# Side-chain substitutions in a minibinder against a CDI immunity protein domain

The starting design is a 68-residue minibinder that sets a helix and a strand against its target, a CDI immunity protein domain-containing protein. All structures and binding effects here are computed, and none is measured.

Target sequence: MIDLSWLEQLRKHFSSSGLEYEDLYEIIKKSLSMGKINFPAFIYEASRGFGFCASEGHFYSLDQDWDDPKAFNEVSFFQGEVETSSIPVADYIALMKIAADVYSDYFPDEKDGVLNSAKRLEKRYSSPAV

Starting sequence: QRLPPRARQVEPFRGLRLVRDEDTGDYYLFYLEGGEYRELARFSDPLEARRAFVRVALRIARAARARQ

The two are predicted to dock like this:
């Protein structure tokens, strides 16, 4: 049995952030509940600049998914060929840091790896202009 | 091109397919066009396969927006 009880708390924290979170939350929920990836791997991939595709063509991209990574300037979410939302990179990072914190509270054995990935993610998209 | 005999579809996205050969454990990225599969890439690592899927899915979605 996959333990996904932390996702209810994650949604509450996302909701409290005031950020647009629905697409990211659904991708995390779908990807994990279908056993496609676990959260430590999900945030590790993000720290390397890779997005993820959940079921039925619900996906988002980060810079390494673009043909020109230097053109990457926002996190776009798609359902098939339709962009369902787009958020600032800073907002995406804030949401992923929230997810890392909530996950770490539920799974302390994974804490160091997950928080390190969150820090690398933040560093990856640090910019003097942002 | 042709699917492996014991293929399991991992991800669909319009004509794009990520498929796992259940005999070898290898992943194939196919594109279905005119009733035929074109092999785009092969992977032994599931994460590399999923990265490739997202990259091509993004190209497809962006091309569709450019046509609008």
């Amino acid at each position: 049995m996959i333990d996904l009880s932390w996702l209810e708390q994650l949604r509450k924290h996302f909701s409290s952030s005031g950020l647009e979170y629905e697409d990211l939350y659904e991708i995390i929920k779908k990807s994990l509940s279908m056993g496609k990836i676990n959260f430590p791997a999900f945030i590790y991939e993000a720290s390397r600049g890779f997005g993820f595709c959940a079921s039925e063509g619900h996906f988002y991209s980060l810079d390494q998914d673009w043909d020109d990574p230097k053109a990457f300037n926002e996190v776009s979410f798609f359902q098939g060929e339709v962009e369902t939302s787009s958020i600032p990179v800073a907002d995406y990072i804030a949401l992923m840091k929230i997810a890392a914190d909530v996950y770490s509270d539920y799974f302390p054995d994974e804490k160091d790896g997950v928080l390190n990935s969150a820090k690398r993610l933040e560093k990856r998209y640090s910019s003097p202009a942002v | 091109q042709r699917l492996p005999p014991r293929a399991r579809q991992v991800e669909p996205f319009r004509g794009l397919r990520l498929v796992r050969d259940e005999d070898t454990g290898d992943y194939y990225l196919f594109y279905l066009e005119g009733g035929e599969y074109r092999e785009l890439a092969r992977f032994s690592d599931p994460l590399e396969a999923r990265r490739a899927f997202v990259r091509v899915a993004l190209r497809i979605a962006r091309a569709a927006r450019a046509r609008q």

The binder's helix lays Val54 against target Phe52 and Cys53, and Leu58 against target Phe59, Trp66 and Phe78. Its flanking arginines pair with target Glu45, Asp67 and Glu83, while the strand contributes binder Glu11 and Phe13. Each variant is made from, and compared with, the best design so far, called the incumbent. Substitutions are always in the binder.

1. Phe13 goes to Asn, Arg50 to Asp, Ala57 to His and Ala64 to Arg. The original residues touch a surface that includes target Lys36, Phe52, Phe59 and Glu81. Under these substitutions, predicted affinity goes down. The variant cannot be placed reliably on the target, so contacts cannot identify the cause.

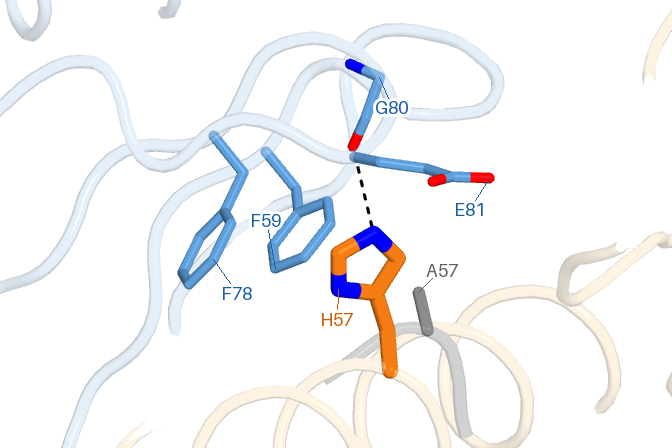
Ala57 to His near target Phe59, Phe78 and Glu81, with the old side chain gray, the new one orange and target residues blue. These views use one predicted model apiece and draw its polar contacts as dashes; the text follows the consensus of the predictions, so the two can differ.

2. Arg50 goes to Tyr. This helix arginine lies against target Phe52 and Lys36, close to the lysine's positive charge. In predicted binding, the advantage goes to the variant, which becomes the incumbent. Tyrosine keeps both contacts, probably relieving charge repulsion while offering a ring that suits the neighboring phenylalanine.

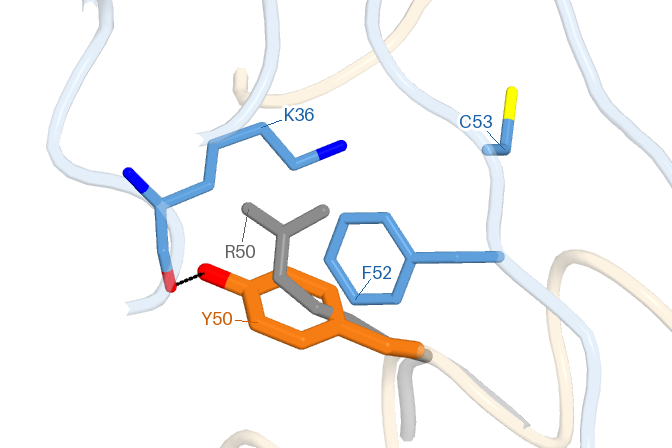
Arg50 to Tyr beside target Lys36, Phe52 and Cys53.

3. Ala61, which rests on target Phe78 from the helix, goes to Arg. One would expect this variant to bind more weakly than the incumbent. Arginine retains that contact, hydrogen-bonds to the target's Glu81 backbone and pairs with its Glu83. However, other binder residues lose contact with target Ser61, Trp66 and Glu81, which may outweigh the additions.

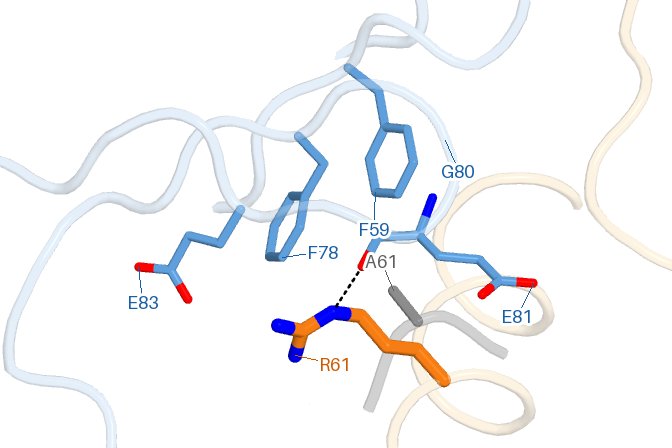
Ala61 to Arg near target Phe78, Glu81 and Glu83.

4. Gln9 goes to Pro, Glu11 to Gln, Val54 to Ile and Ala61 to Arg. Gln9 has no lasting partner, Glu11 pairs with target Lys36, Val54 touches target Phe52, Cys53 and Asp65, and Ala61 meets target Phe78. The computed verdict is roughly neutral, and the incumbent stays. The binder shifts: Ile54 reaches target Phe59 and Arg61 pairs with target Glu83, but the salt bridge to target Lys36 disappears. Gains and losses may cancel.

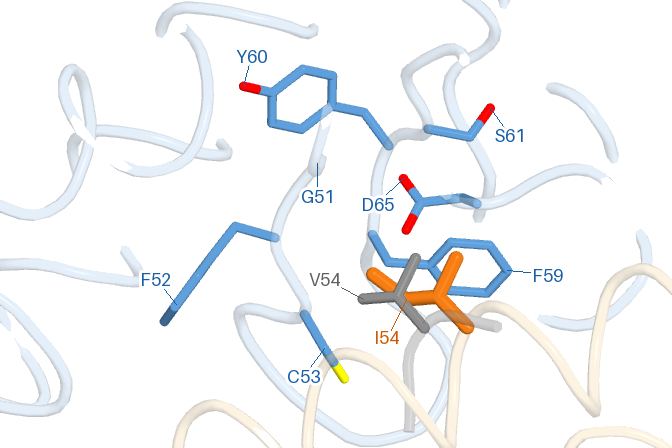
Val54 to Ile among target Phe52, Cys53, Phe59 and Asp65.

5. Arg55 goes to Tyr. From the helix, the arginine forms a salt bridge with target Asp67 and a hydrogen bond to the target's Gln64 backbone. Under this substitution, modelled affinity falls sharply. Tyrosine only grazes target Asp65 and Asp67, suggesting that a neutral ring is a poor replacement for a positive charge at this acidic patch.

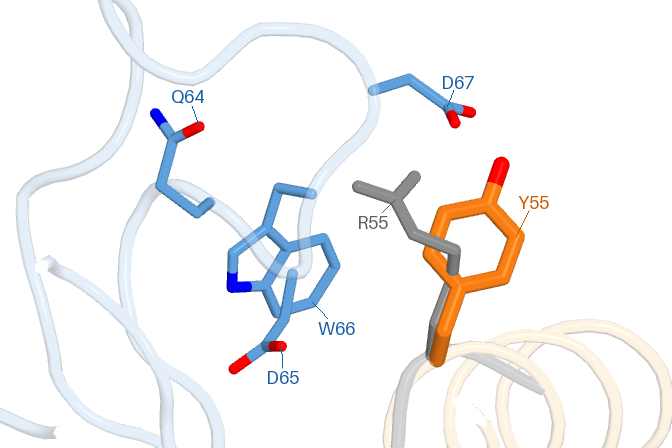
Arg55 to Tyr beside target Gln64, Asp65 and Asp67.

6. Leu58 goes to Ala. This helix leucine nestles among target Phe59, Ser61, Asp65, Trp66 and Phe78. The predicted advantage lies with the incumbent, by a wide margin. Alanine no longer reaches the target's Trp66 or Phe78 and scarcely meets the rest, probably leaving a hollow in the hydrophobic center.

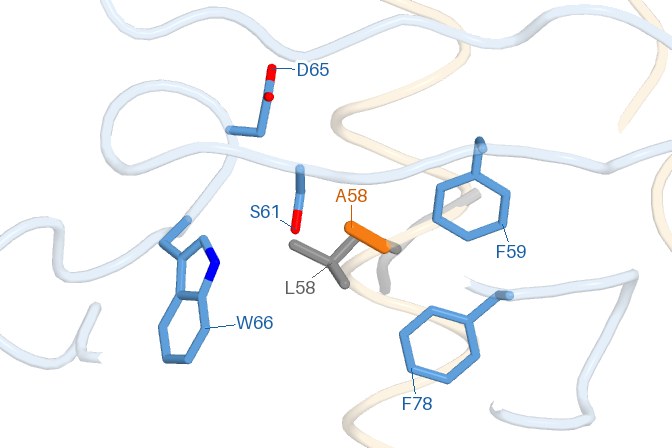
Leu58 to Ala among target Phe59, Trp66 and Phe78.

7. Arg65, paired with target Glu83 near the end of the binder's helix, goes to Tyr. One would expect weaker binding than the incumbent's. Tyrosine finds no stable partner, so the missing salt bridge is the likely cause.

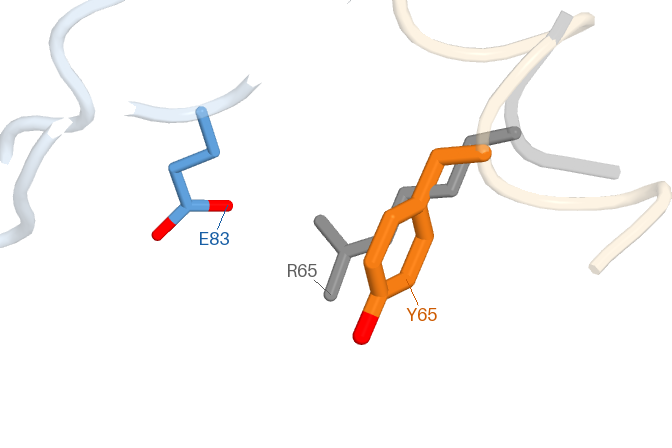
Arg65 to Tyr near target Glu83.

8. Arg55, the partner of target Asp67 and the Gln64 backbone, goes to Ser. The computed verdict is a loss. Serine hydrogen-bonds to the target's Asp65 backbone, which may explain why it costs less than tyrosine, but it too lacks the salt bridge.

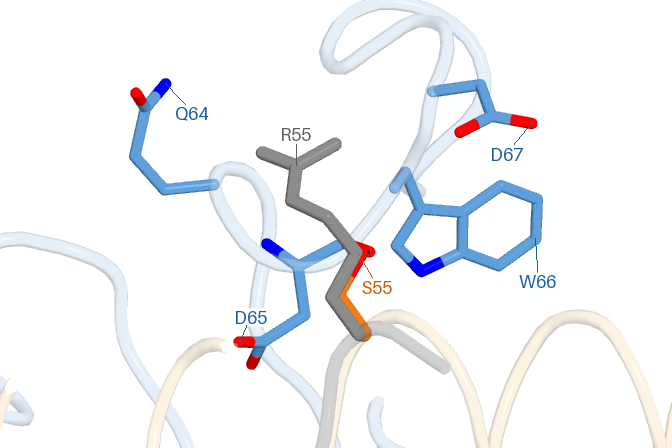
Arg55 to Ser beside target Gln64, Asp65 and Asp67.

9. Arg62, a helix residue leaning on target Trp66, goes to Gln. Predicted affinity holds about steady, and the incumbent is retained. Glutamine merely brushes the tryptophan, so this particular contact seems to contribute little.

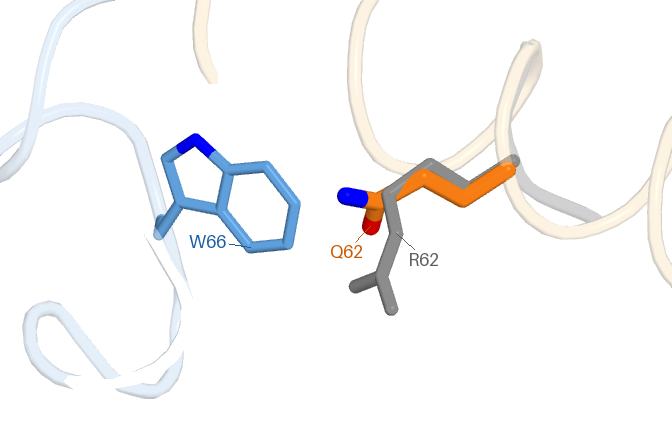
Arg62 to Gln beside target Trp66.

10. Pro5 goes to Phe, Pro12 to Arg, Val54 to Ile and Ala61 to Arg. Pro5, in a loop, has no regular target contact, and Pro12, in the strand, skims target Glu56 and Gly57. Val54 touches target Phe52, Cys53 and Asp65, and Ala61 touches target Phe78. The predicted advantage goes to the variant, and all four substitutions enter the incumbent. The larger Ile54 adds target Phe59, and Arg61 bonds to the target's Glu81 backbone, while Phe5 and Arg12 make little or no contact. Fuller packing may help, but no single change can be credited: Arg61 alone is unfavorable, and variant 4 contains both helix substitutions yet only ties.

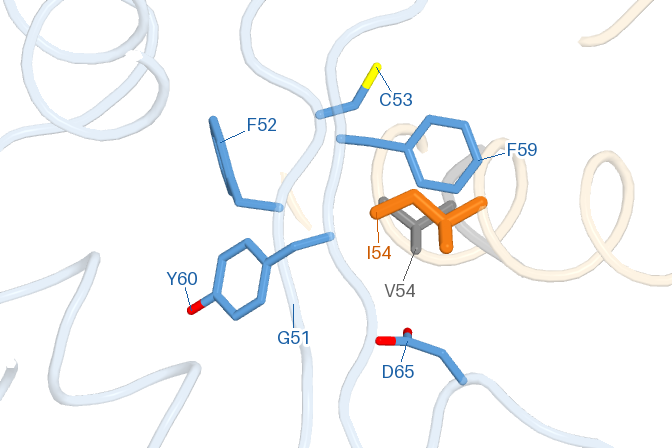
Val54 to Ile with target Phe52, Cys53, Phe59 and Asp65.

11. Arg8, a strand residue without a consistent target contact, goes to Asp. One would expect this variant to bind about as tightly as the incumbent, which stays. Aspartate also finds no partner, presumably the reason the charge reversal is tolerated.

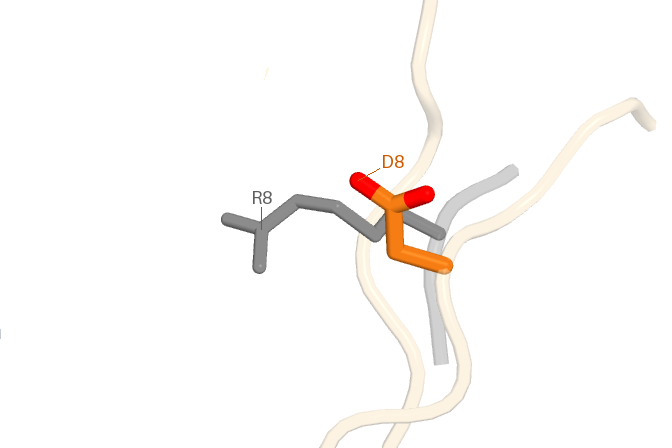
Arg8 to Asp, with no target residue near enough to draw.

12. Phe13 goes to Arg, Arg55 to Lys, Leu58 to Asn and Arg59 to Lys. Phe13 touches target Gly80 and Glu81, both arginines pair with target Asp67, and Leu58 sits among the target's aromatic rings. The computed verdict is a large loss. Neither lysine keeps its salt bridge, despite the conserved charge. Asn58 hydrogen-bonds to target Ser61 and the Asp65 backbone but leaves target Phe59 and Phe78. Lost pairing and lost packing probably both contribute.

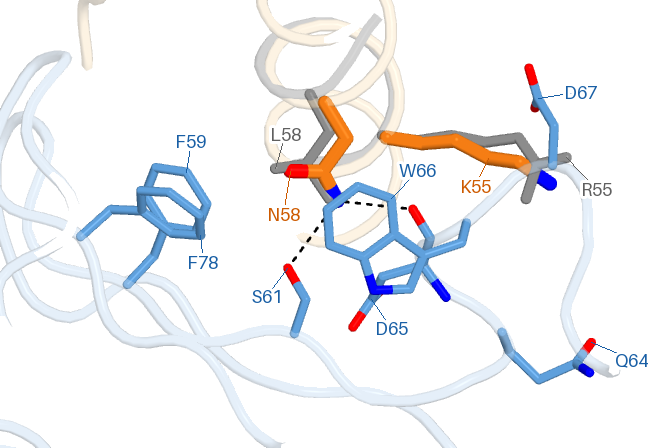
Leu58 to Asn and Arg55 to Lys near target Ser61, Asp65, Trp66 and Asp67.

13. Glu11 goes to Ala, Phe53 to Asn, Leu58 to Lys and Arg59 to Leu. Their target partners include Lys36, Cys53, the aromatic cluster and Asp67, respectively. Under these substitutions, predicted affinity drops steeply. No dependable model of the complex emerges. Burying a charge at position 58 is one plausible cost, but it is not tested alone.

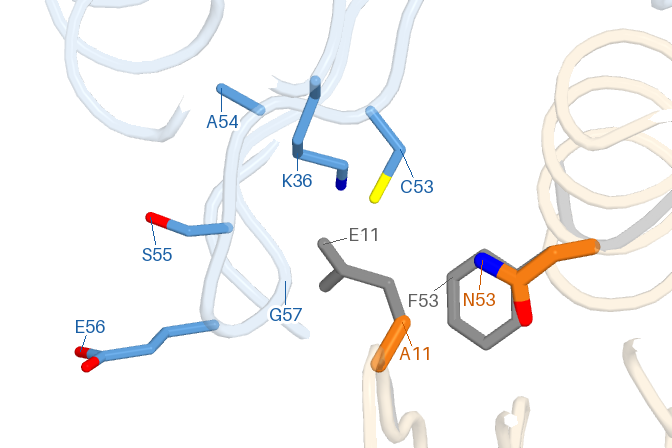
Glu11 to Ala and Phe53 to Asn, overlaid on the earlier design's pose, near target Lys36, Cys53 and Glu56.

14. Tyr50 goes to Trp, Ile54 to Ser, Arg55 to Glu and Arg61 to Ile. The first two share target Phe52, Arg55 pairs with target Asp67, and Arg61 lies on target Phe78. The incumbent holds a large predicted advantage. The variant's placement is uncertain, though lost hydrophobic bulk and an acid facing an acidic patch could both hurt.

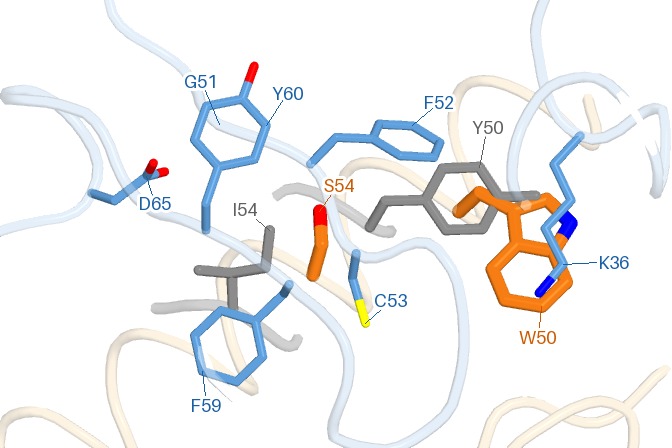
Ile54 to Ser and Tyr50 to Trp near target Lys36, Phe52 and Phe59.

15. Tyr50 goes to Asp, Arg55 to Pro, Arg61 to Val and Arg62 to Asp. The first three have the partners just described, and Arg62 skirts target Asp67. One would expect far weaker binding. The model settles on no trustworthy arrangement; proline may disrupt the helix, and the added acids may repel the target's own.

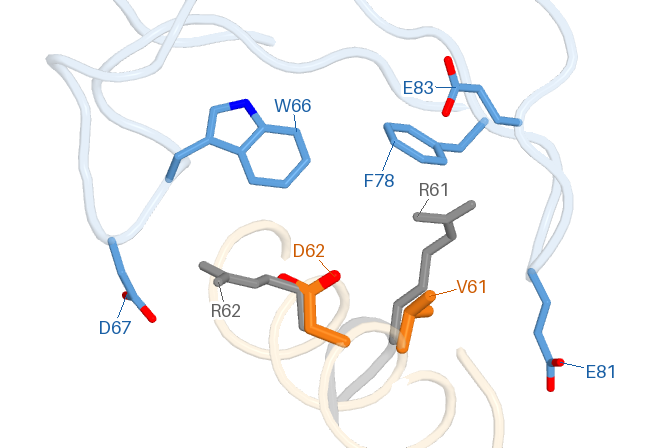
Arg61 to Val and Arg62 to Asp, overlaid on the earlier design's pose, near target Trp66, Asp67 and Phe78.

16. Gln9, in the strand and without a lasting target contact, goes to Pro. The computed verdict is essentially neutral, and the incumbent remains. Proline does not engage the target either, consistent with a tolerant position.

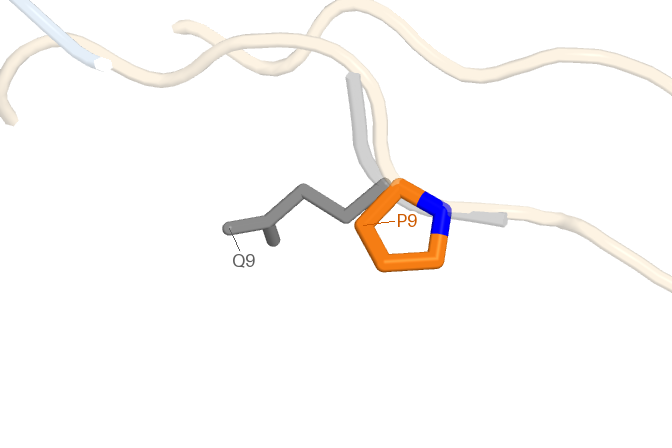
Gln9 to Pro, with no target residue close enough to show.

17. Glu11 goes to Gln. This strand glutamate pairs with target Lys36, touches the target's Cys53 and Ser55, and bonds to its backbone at Glu56 and Gly57. Under this substitution, predicted affinity goes up, and the variant becomes the incumbent. Glutamine gives up the salt bridge but hydrogen-bonds to the target backbone at Ser55, Gly57 and His58, while binder Arg12 gains a salt bridge with target Glu56. An amide both donates and accepts hydrogen bonds, which probably suits this stretch of backbone. Gln11 makes only faint contact in variant 4, so the benefit may depend on its neighbors.

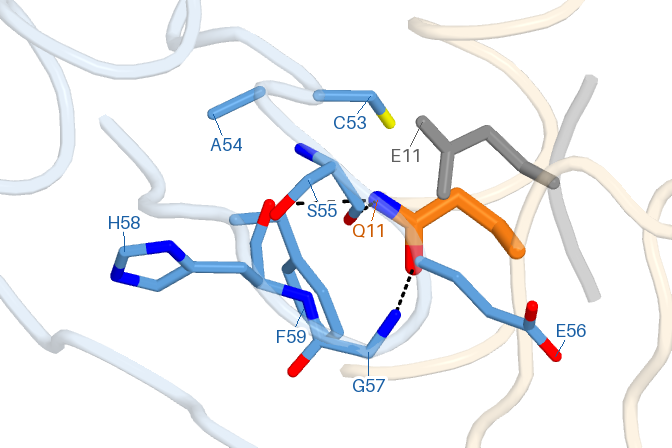
Glu11 to Gln beside target Ser55, Glu56, Gly57 and His58.

Variant 17 is the best design overall and is predicted to bind far better than the start. It carries Pro5 to Phe, Glu11 to Gln, Pro12 to Arg, Arg50 to Tyr, Val54 to Ile and Ala61 to Arg.

Final sequence: QRLPFRARQVQRFRGLRLVRDEDTGDYYLFYLEGGEYRELARFSDPLEAYRAFIRVALRIRRAARARQ

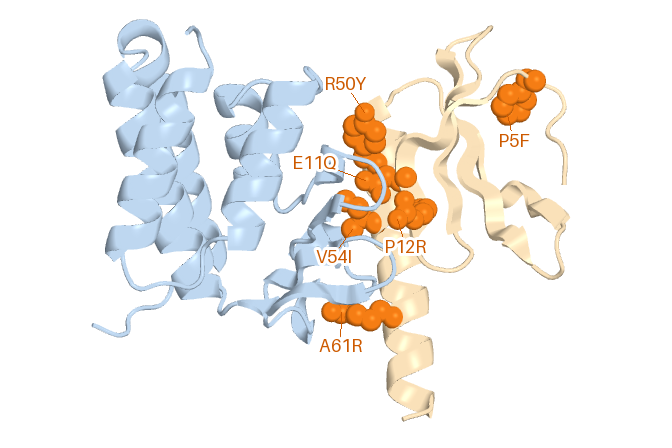
The final complex, with the target pale blue, the binder pale orange and side chains that differ from the start as orange spheres.

Against this target, the predictions favor a hydrophobic helix face bordered by arginines. At the center, binder position 58 needs nonpolar bulk such as leucine against target Trp66 and Phe78. Binder Ile54 extends that packing, although its benefit is not isolated. At the border, binder Arg55 and Arg65 supply important salt bridges to target Asp67 and Glu83, joined in the final model by binder Arg59 and Arg61, the latter favored only in combination. Near target Lys36, tyrosine is preferred to arginine at binder position 50, and glutamine at binder position 11 suits the target's backbone. Binder positions 8, 9 and 62 tolerate the substitutions tried. The predictions argue against shrinking Leu58, replacing Arg55 or Arg65, or stripping away several central contacts at once.